Side-chain edits in an antibody Fv designed against a betaproteobacterial globin

Target, a globin from Betaproteobacteria: MSNIAQRLGREVIDTVSRQFYAQIRVHPRLAPIFAVVHDWPQHEAHISHFWWTVLGGDAYLDNQYNVARKHLDIGVTPALVDEWLALFEPVVRQHVVSPDADEWLRKARMIGQSIALMNTPLD

Starting Fv: VH: EVQLVESGAEVKKPGSSVKVSCKASGGDFAFEVISWVRQAPGQGLEWMGRILPVLQYPRYAQKFQGRVTITADESTSTAYMELSSLRSEDTAVYYCARGTPEQFFIALAYWGQGTTVTVSS VL: QSALTQPASVSGSLGQSVTISCTGTSSNKRGIKRVSWYQQHPGKAPNLMIYDKNLSSGVSNRFSGSKSGNTASLTISGLQAEDEADYYCSSSEKYGTTVFGGGTKLTVL

Here is the predicted structure of the unmutated complex.
Amino acid sequence: MSNIAQRLGREVIDTVSRQFYAQIRVHPRLAPIFAVVHDWPQHEAHISHFWWTVLGGDAYLDNQYNVARKHLDIGVTPALVDEWLALFEPVVRQHVVSPDADEWLRKARMIGQSIALMNTPLD
Amino acid sequence: EVQLVESGAEVKKPGSSVKVSCKASGGDFAFEVISWVRQAPGQGLEWMGRILPVLQYPRYAQKFQGRVTITADESTSTAYMELSSLRSEDTAVYYCARGTPEQFFIALAYWGQGTTVTVSS
Amino acid sequence: QSALTQPASVSGSLGQSVTISCTGTSSNKRGIKRVSWYQQHPGKAPNLMIYDKNLSSGVSNRFSGSKSGNTASLTISGLQAEDEADYYCSSSEKYGTTVFGGGTKLTVL
Repeated sequence: MSNIAQRLGREVIDTVSRQFYAQIRVHPRLAPIFAVVHDWPQHEAHISHFWWTVLGGDAYLDNQYNVARKHLDIGVTPALVDEWLALFEPVVRQHVVSPDADEWLRKARMIGQSIALMNTPLD
Repeated sequence: EVQLVESGAEVKKPGSSVKVSCKASGGDFAFEVISWVRQAPGQGLEWMGRILPVLQYPRYAQKFQGRVTITADESTSTAYMELSSLRSEDTAVYYCARGTPEQFFIALAYWGQGTTVTVSS
Repeated sequence: QSALTQPASVSGSLGQSVTISCTGTSSNKRGIKRVSWYQQHPGKAPNLMIYDKNLSSGVSNRFSGSKSGNTASLTISGLQAEDEADYYCSSSEKYGTTVFGGGTKLTVL
């Protein structure tokens, strides 16, 4: 009956986003990809809103932040998506229990795989 | 079971716009790519663009960039394709199509019935 | 920009085999990728027959796909009257876009 976003609440999703991007900023291969970000709180707020809507929540920001375009503009590869997911999973599991964590990570993997496919030559 | 049902035939004047709908049932609409493909009378298939609904970020064939807008409404499981500045050569059958989950839209396994759009003065 | 070249028409007799080719342009230096084949009867939507090397659900194993370098081939063995249709190949391009070949009309004699 309730969706994952309602069960977790915005505070949990915000915390996951903030902690994940703190790790991104010091990651040797992922940090350079995000070098164009100069307002991390604003970026993190948009990513939290994205996850909120992916997890079933009603939109609360007026403009949709385009996660796919950001990743496509910087040439995300399948290997980078794998590294991204490897960093994201422990952060989610630290704050979210199964089965909600499992479902969030399944959606994240589908999104990442789709972005990588859309952004790279096949084969 | 996946099904795609498109809106009815349209007759349009040059310079106007058309918006075709594609209602999906079955599957997981948010995570399944919807593509739009058209076919002019006696001609081949022409890919126009696609959208992954959860990302709300369409991609368009270069030929249609600037004239086509593809959107998706998750609450109604409906995708839309709007083509503006219509010309007589835009007369065609417009299909929506959905890719298999394993291939992320590369193989278009499910097709709508097609929407005939006629552009004439 | 890549285009896929197919012969405009091919023909074969009942019970025989035919092969339809699909060749990428010179801009496809790495070859065509993730090739699919569609059958279309007059007045009908296209029907997916082959994706990569796999038969689509419900499609006869008389249909098979192969690829060598920049050319993919659809082979139809044991030709039947209902195989008379238009056939399109497709290939994936960068950024998850798709391109179709110009189509091949198969006539069964």

The site comprised the globin's helical stretch from E103 to N119, its tail from T120 to D123, and the helical residues F50, V54, A68 and L72. Antibody residues are prefixed VH or VL, unprefixed residues are the target's, and numbering is sequential along each chain. All structures and outcomes were computed, and none was measured experimentally. Each candidate was made from and compared with the baseline, the best design up to that point.

1. VH Q56→K replaced a CDR-H2 glutamine that grazed Q64 and N66. The ranking was essentially unchanged, and the baseline stood. The lysine found no lasting partner, suggesting that this peripheral position contributed little.

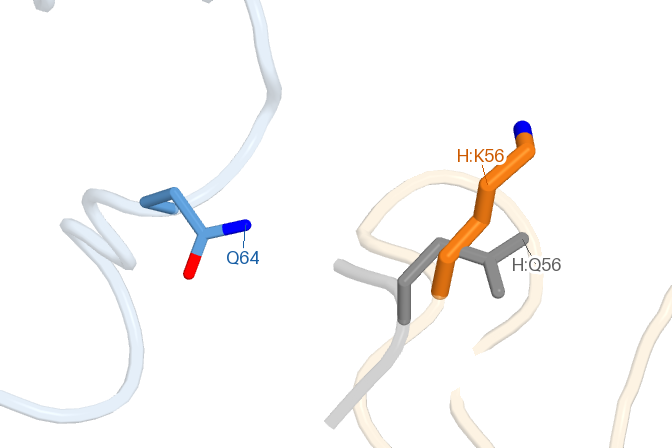
VH Q56→K near Q64, with the old side chain gray, the new one orange and target residues blue. Throughout, dashed lines are the polar contacts of just the one model drawn; the text counts only contacts that most of the models share.

2. VH F104→L removed a CDR-H3 ring that lay against Q113 and L117. The candidate ranked level with the baseline and was not kept. Leucine retained L117, while VH D28 formed a salt bridge with R106 and VH V54 met I111, possibly offsetting the lost packing.

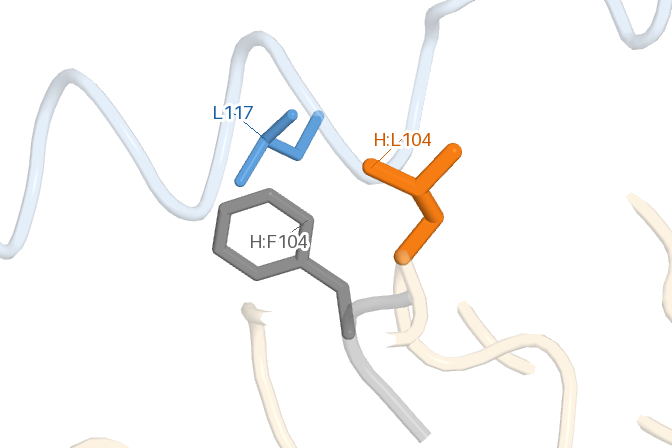
VH F104→L beside L117, with the old binder overlaid on the new pose.

3. VH R50→V + VH L55→Q changed an arginine resting on M118 and a leucine touching F50, A68 and I115. The modelled interface held steady, and neither edit was retained. In a shifted pose, valine still met M118, glutamine hydrogen-bonded to N119, and VH F31 moved from K107 and M110 toward F50 and S114. The new arrangement seemed an even trade.

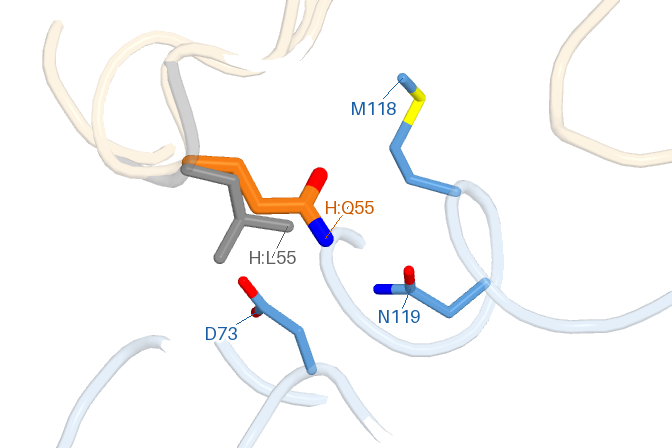
VH L55→Q with D73, M118 and N119, the old binder overlaid on the new pose.

4. VL G96→V added a side chain where CDR-L3 brushed L117. This candidate ranked lower and was discarded. Valine only skimmed M118, so the contacts explained little; a branched residue may have strained a backbone shape that glycine allowed.

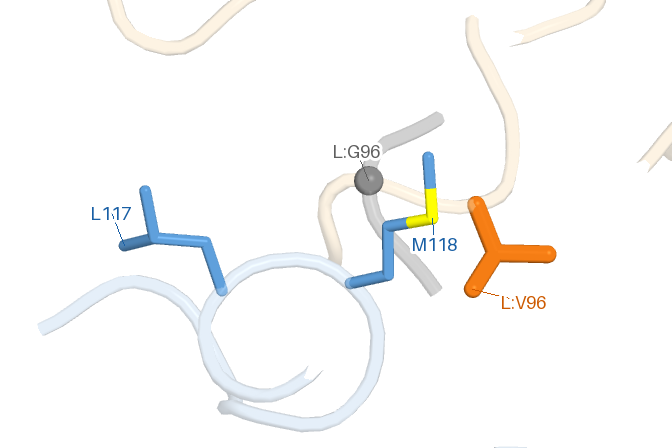
VL G96→V near L117 and M118.

5. VH F105→V shortened a CDR-H3 residue lying against L117. No clear difference emerged, and the baseline remained. Valine still reached L117, VH D28 paired with R106, and VH L52 met S114. A smaller hydrophobic group apparently sufficed in this setting.

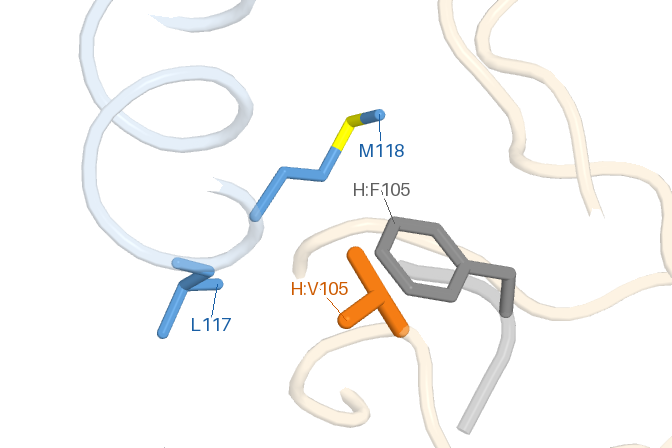
VH F105→V near L117 and M118.

6. VH Y57→F deleted the hydroxyl from a ring contacting A68, R69 and L72. The rank hardly moved, so tyrosine stayed. Phenylalanine kept R69 and L72, and the VH D28 bridge to R106 appeared again. The hydroxyl seemed dispensable.

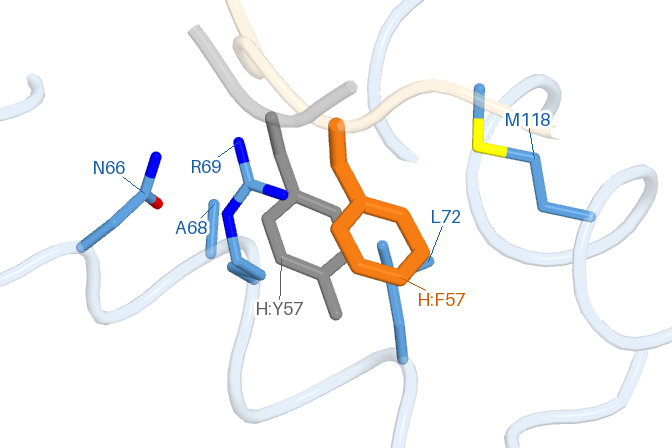
VH Y57→F among A68, R69 and L72.

7. VH F104→S put a small polar residue in place of the ring on Q113 and L117. The result was again a near tie, leaving the baseline in place. Serine made no persistent contact, though VH D28 bridged to R106. Together with candidate 2, this suggested that the ring was not essential here.

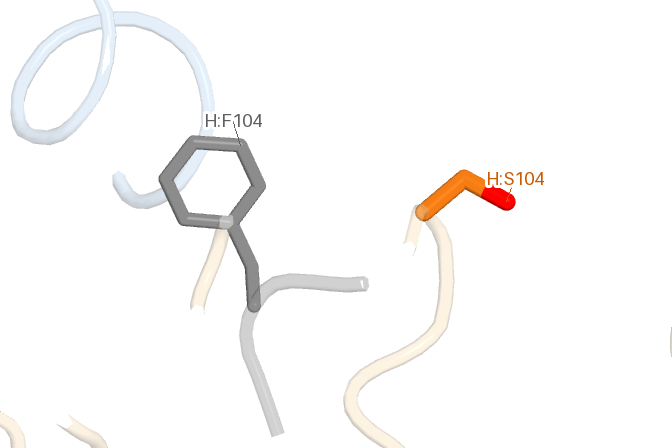
VH F104→S, with the old binder overlaid on the new pose and no target residue close enough to draw.

8. VH Y57→Q exchanged the ring against A68, R69 and L72 for a flexible amide. The modelled interface deteriorated, and the edit was dropped. No reliable pose was obtained, so new contacts could not be assigned. Since phenylalanine had been tolerated, loss of the ring's broad packing surface was the likely cause.

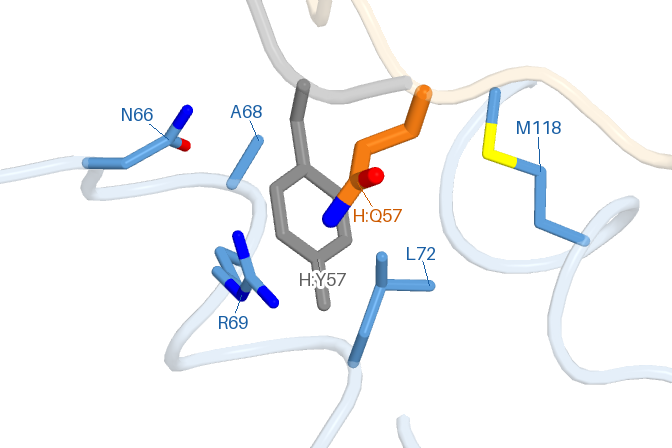
VH Y57→Q with A68, R69 and L72.

9. VH P101→E replaced a CDR-H3 proline that had no stable contact with the globin. The candidate ranked higher and became the baseline. Glutamate formed a salt bridge with R106, a charge pairing that probably drove the gain. Elsewhere, backbone hydrogen bonds linked VH L55 to N66 and VL Y95 to T120, VL K29 reached D123, and VL R34 left L122.

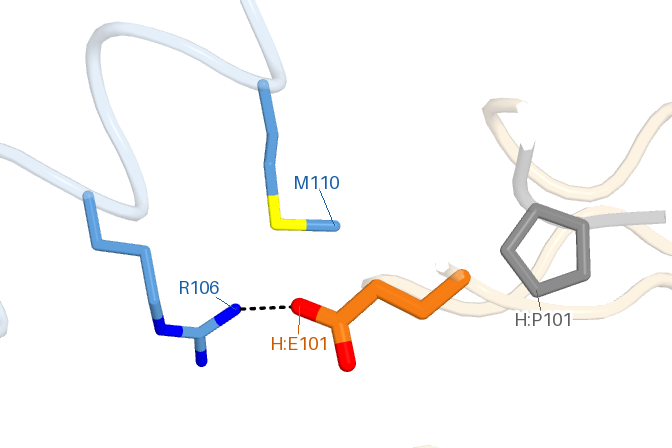
VH P101→E near R106 and M110.

10. VH F105→L altered a ring that now rested on M110. It made no appreciable difference to the ranking and was not adopted. Leucine settled on L117, while VL K29 lost D123. As in candidate 5, an aliphatic group seemed an adequate substitute.

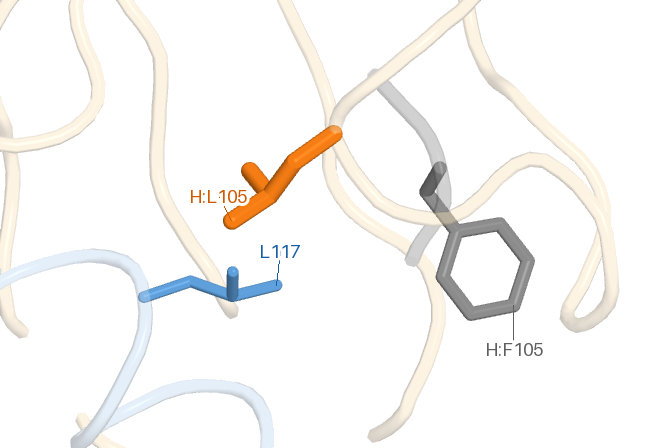
VH F105→L beside L117, with the old binder overlaid on the new pose.

11. VL S92→L enlarged a CDR-L3 serine in marginal contact with L122. The modelled interface improved, and the edit was carried forward. Leucine packed against L117, and VL G96 gained a main-chain hydrogen bond with that residue's backbone. Both hydrophobic burial and closer seating of the loop may have helped.

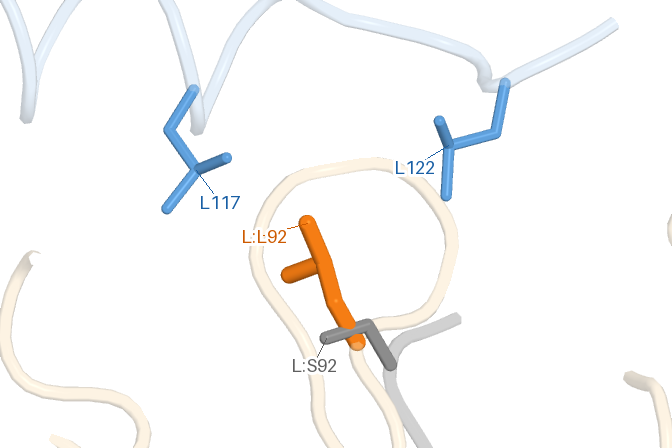
VL S92→L near L117 and L122.

12. VH F31→I changed a CDR-H1 ring touching the target's V54, K107, M110 and I111. Ranking higher, this candidate took over as the baseline. Isoleucine kept K107, M110 and I111, while VH E101 packed against R106 and VH F104 against M110. The smaller residue may have let CDR-H3 settle onto the helix, although VH Y57 lost A68 and VL L92 lost L117.

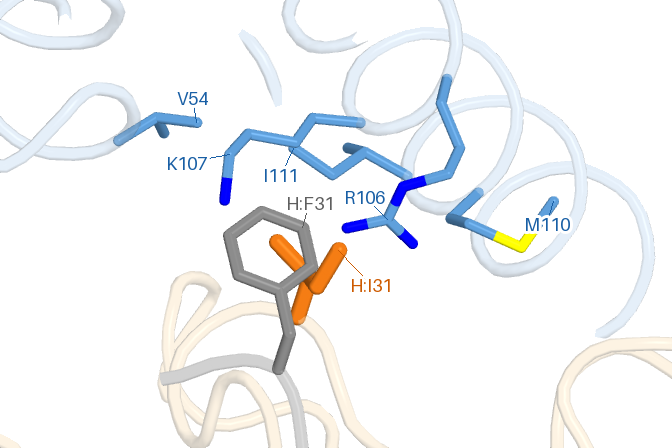
VH F31→I among the target's V54, K107, M110 and I111.

13. VH E101→P restored proline where glutamate lay against M110 and formed the salt bridge with R106. The reversion ranked lower, so glutamate stayed. Proline touched M110 but not R106, and some CDR-H2 packing rearranged. This mirrored candidate 9 and supported a role for the charge pair.

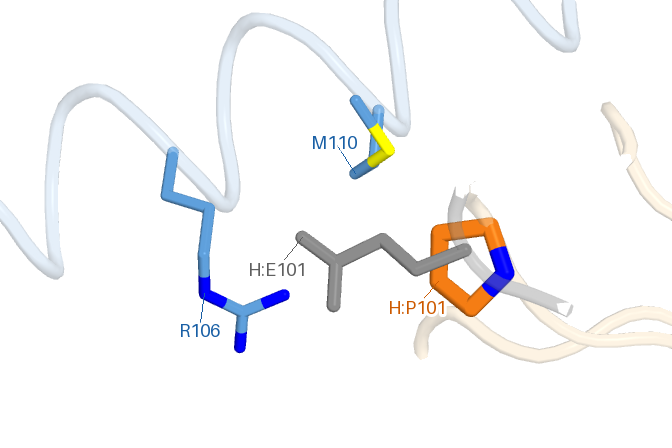
VH E101→P near R106 and M110.

14. VH E32→Y + VH L55→I replaced a glutamate without a consistent partner and a leucine against A68 and I115. The modelled interface improved, and both edits entered the baseline. Tyrosine lay on M110, and isoleucine preserved the leucine's contacts. VH D28 bridged to R106, while VH L52 and VH F105 met S114, the latter leaving M110. Aromatic packing on methionine was a plausible benefit, but neither edit was tested alone.

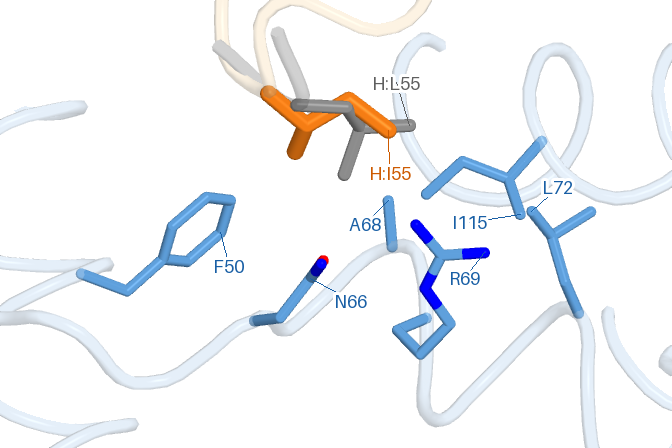
VH L55→I among F50, A68, L72 and I115.

15. VH L52→P + VH F105→D changed a leucine on S114 and a ring spanning S114, L117 and M118. The pair ranked lower and was rejected. Proline met M118, and aspartate retained only L117. CDR-H2 gained backbone hydrogen bonds to N66, but VH I55 left A68 and VH D28 lost its bridge to R106. Either a charge beside hydrophobic residues or a proline-distorted loop could have been responsible.

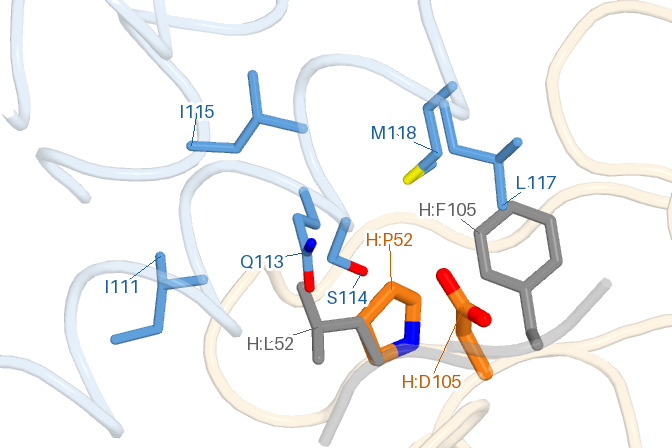
VH L52→P + VH F105→D near S114, L117 and M118.

16. VH F105→V + VL N28→V replaced the same ring on S114, L117 and M118, along with a CDR-L1 asparagine lacking regular target contact. The modelled interface deteriorated, and the baseline was retained. VH V105 reached only L117, VH I106 lost that residue, and VL V28 remained unengaged. The VH edit had been neutral in candidate 5, so either the ring mattered more once its contacts had broadened or the VL edit carried an indirect cost.

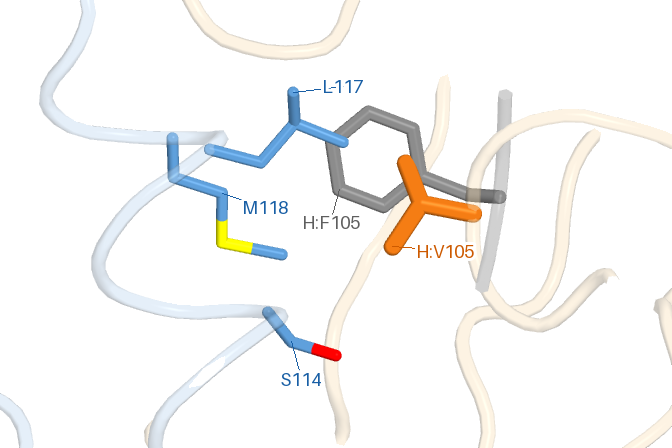
VH F105→V near S114, L117 and M118.

Candidate 14 was the best overall, ranking far higher than the starting Fv, with a confidently predicted interface. It carried VH F31→I + VH E32→Y + VH L55→I + VH P101→E + VL S92→L.

Final Fv: VH: EVQLVESGAEVKKPGSSVKVSCKASGGDFAIYVISWVRQAPGQGLEWMGRILPVIQYPRYAQKFQGRVTITADESTSTAYMELSSLRSEDTAVYYCARGTEEQFFIALAYWGQGTTVTVSS VL: QSALTQPASVSGSLGQSVTISCTGTSSNKRGIKRVSWYQQHPGKAPNLMIYDKNLSSGVSNRFSGSKSGNTASLTISGLQAEDEADYYCSSLEKYGTTVFGGGTKLTVL

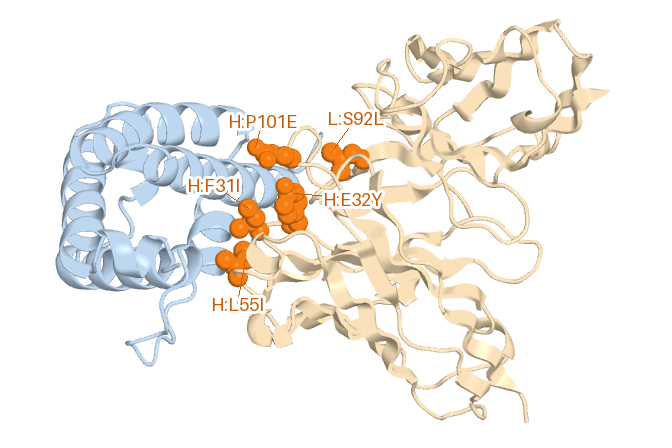
The whole final complex, with the target pale blue, the binder pale orange and side chains that differ from the start as orange spheres.

The predictions favored a binder that combined acidic groups at the basic part of the helix with hydrophobic cover along the rest. The best-supported feature was VH E101 opposite R106. VH D28 also paired with R106 and K107, but it sat near the like-charged E103, and its R106 bridge had appeared in several neutral candidates. Around M110 and I111, the preferred set was aliphatic VH I31 and aromatic VH Y32, the latter tested only together with VH I55, which covered A68 and I115.

Farther along, the models favored an aromatic ring at VH 57 against L72, hydrophobic CDR-H3 residues over L117 and M118, and leucine at VL 92, which ended beside L122. The backbones of VL Y95 and VL G96 hydrogen-bonded to T120 and L117, respectively. VH 56 and VH 104 tolerated the substitutions tried in the starting design. The predictions argued against proline at VH 101, glutamine at VH 57 and valine at VL 96, and, less certainly because the edits were paired, against proline at VH 52, valine at VL 28 or a small or charged residue at VH 105 in the final design.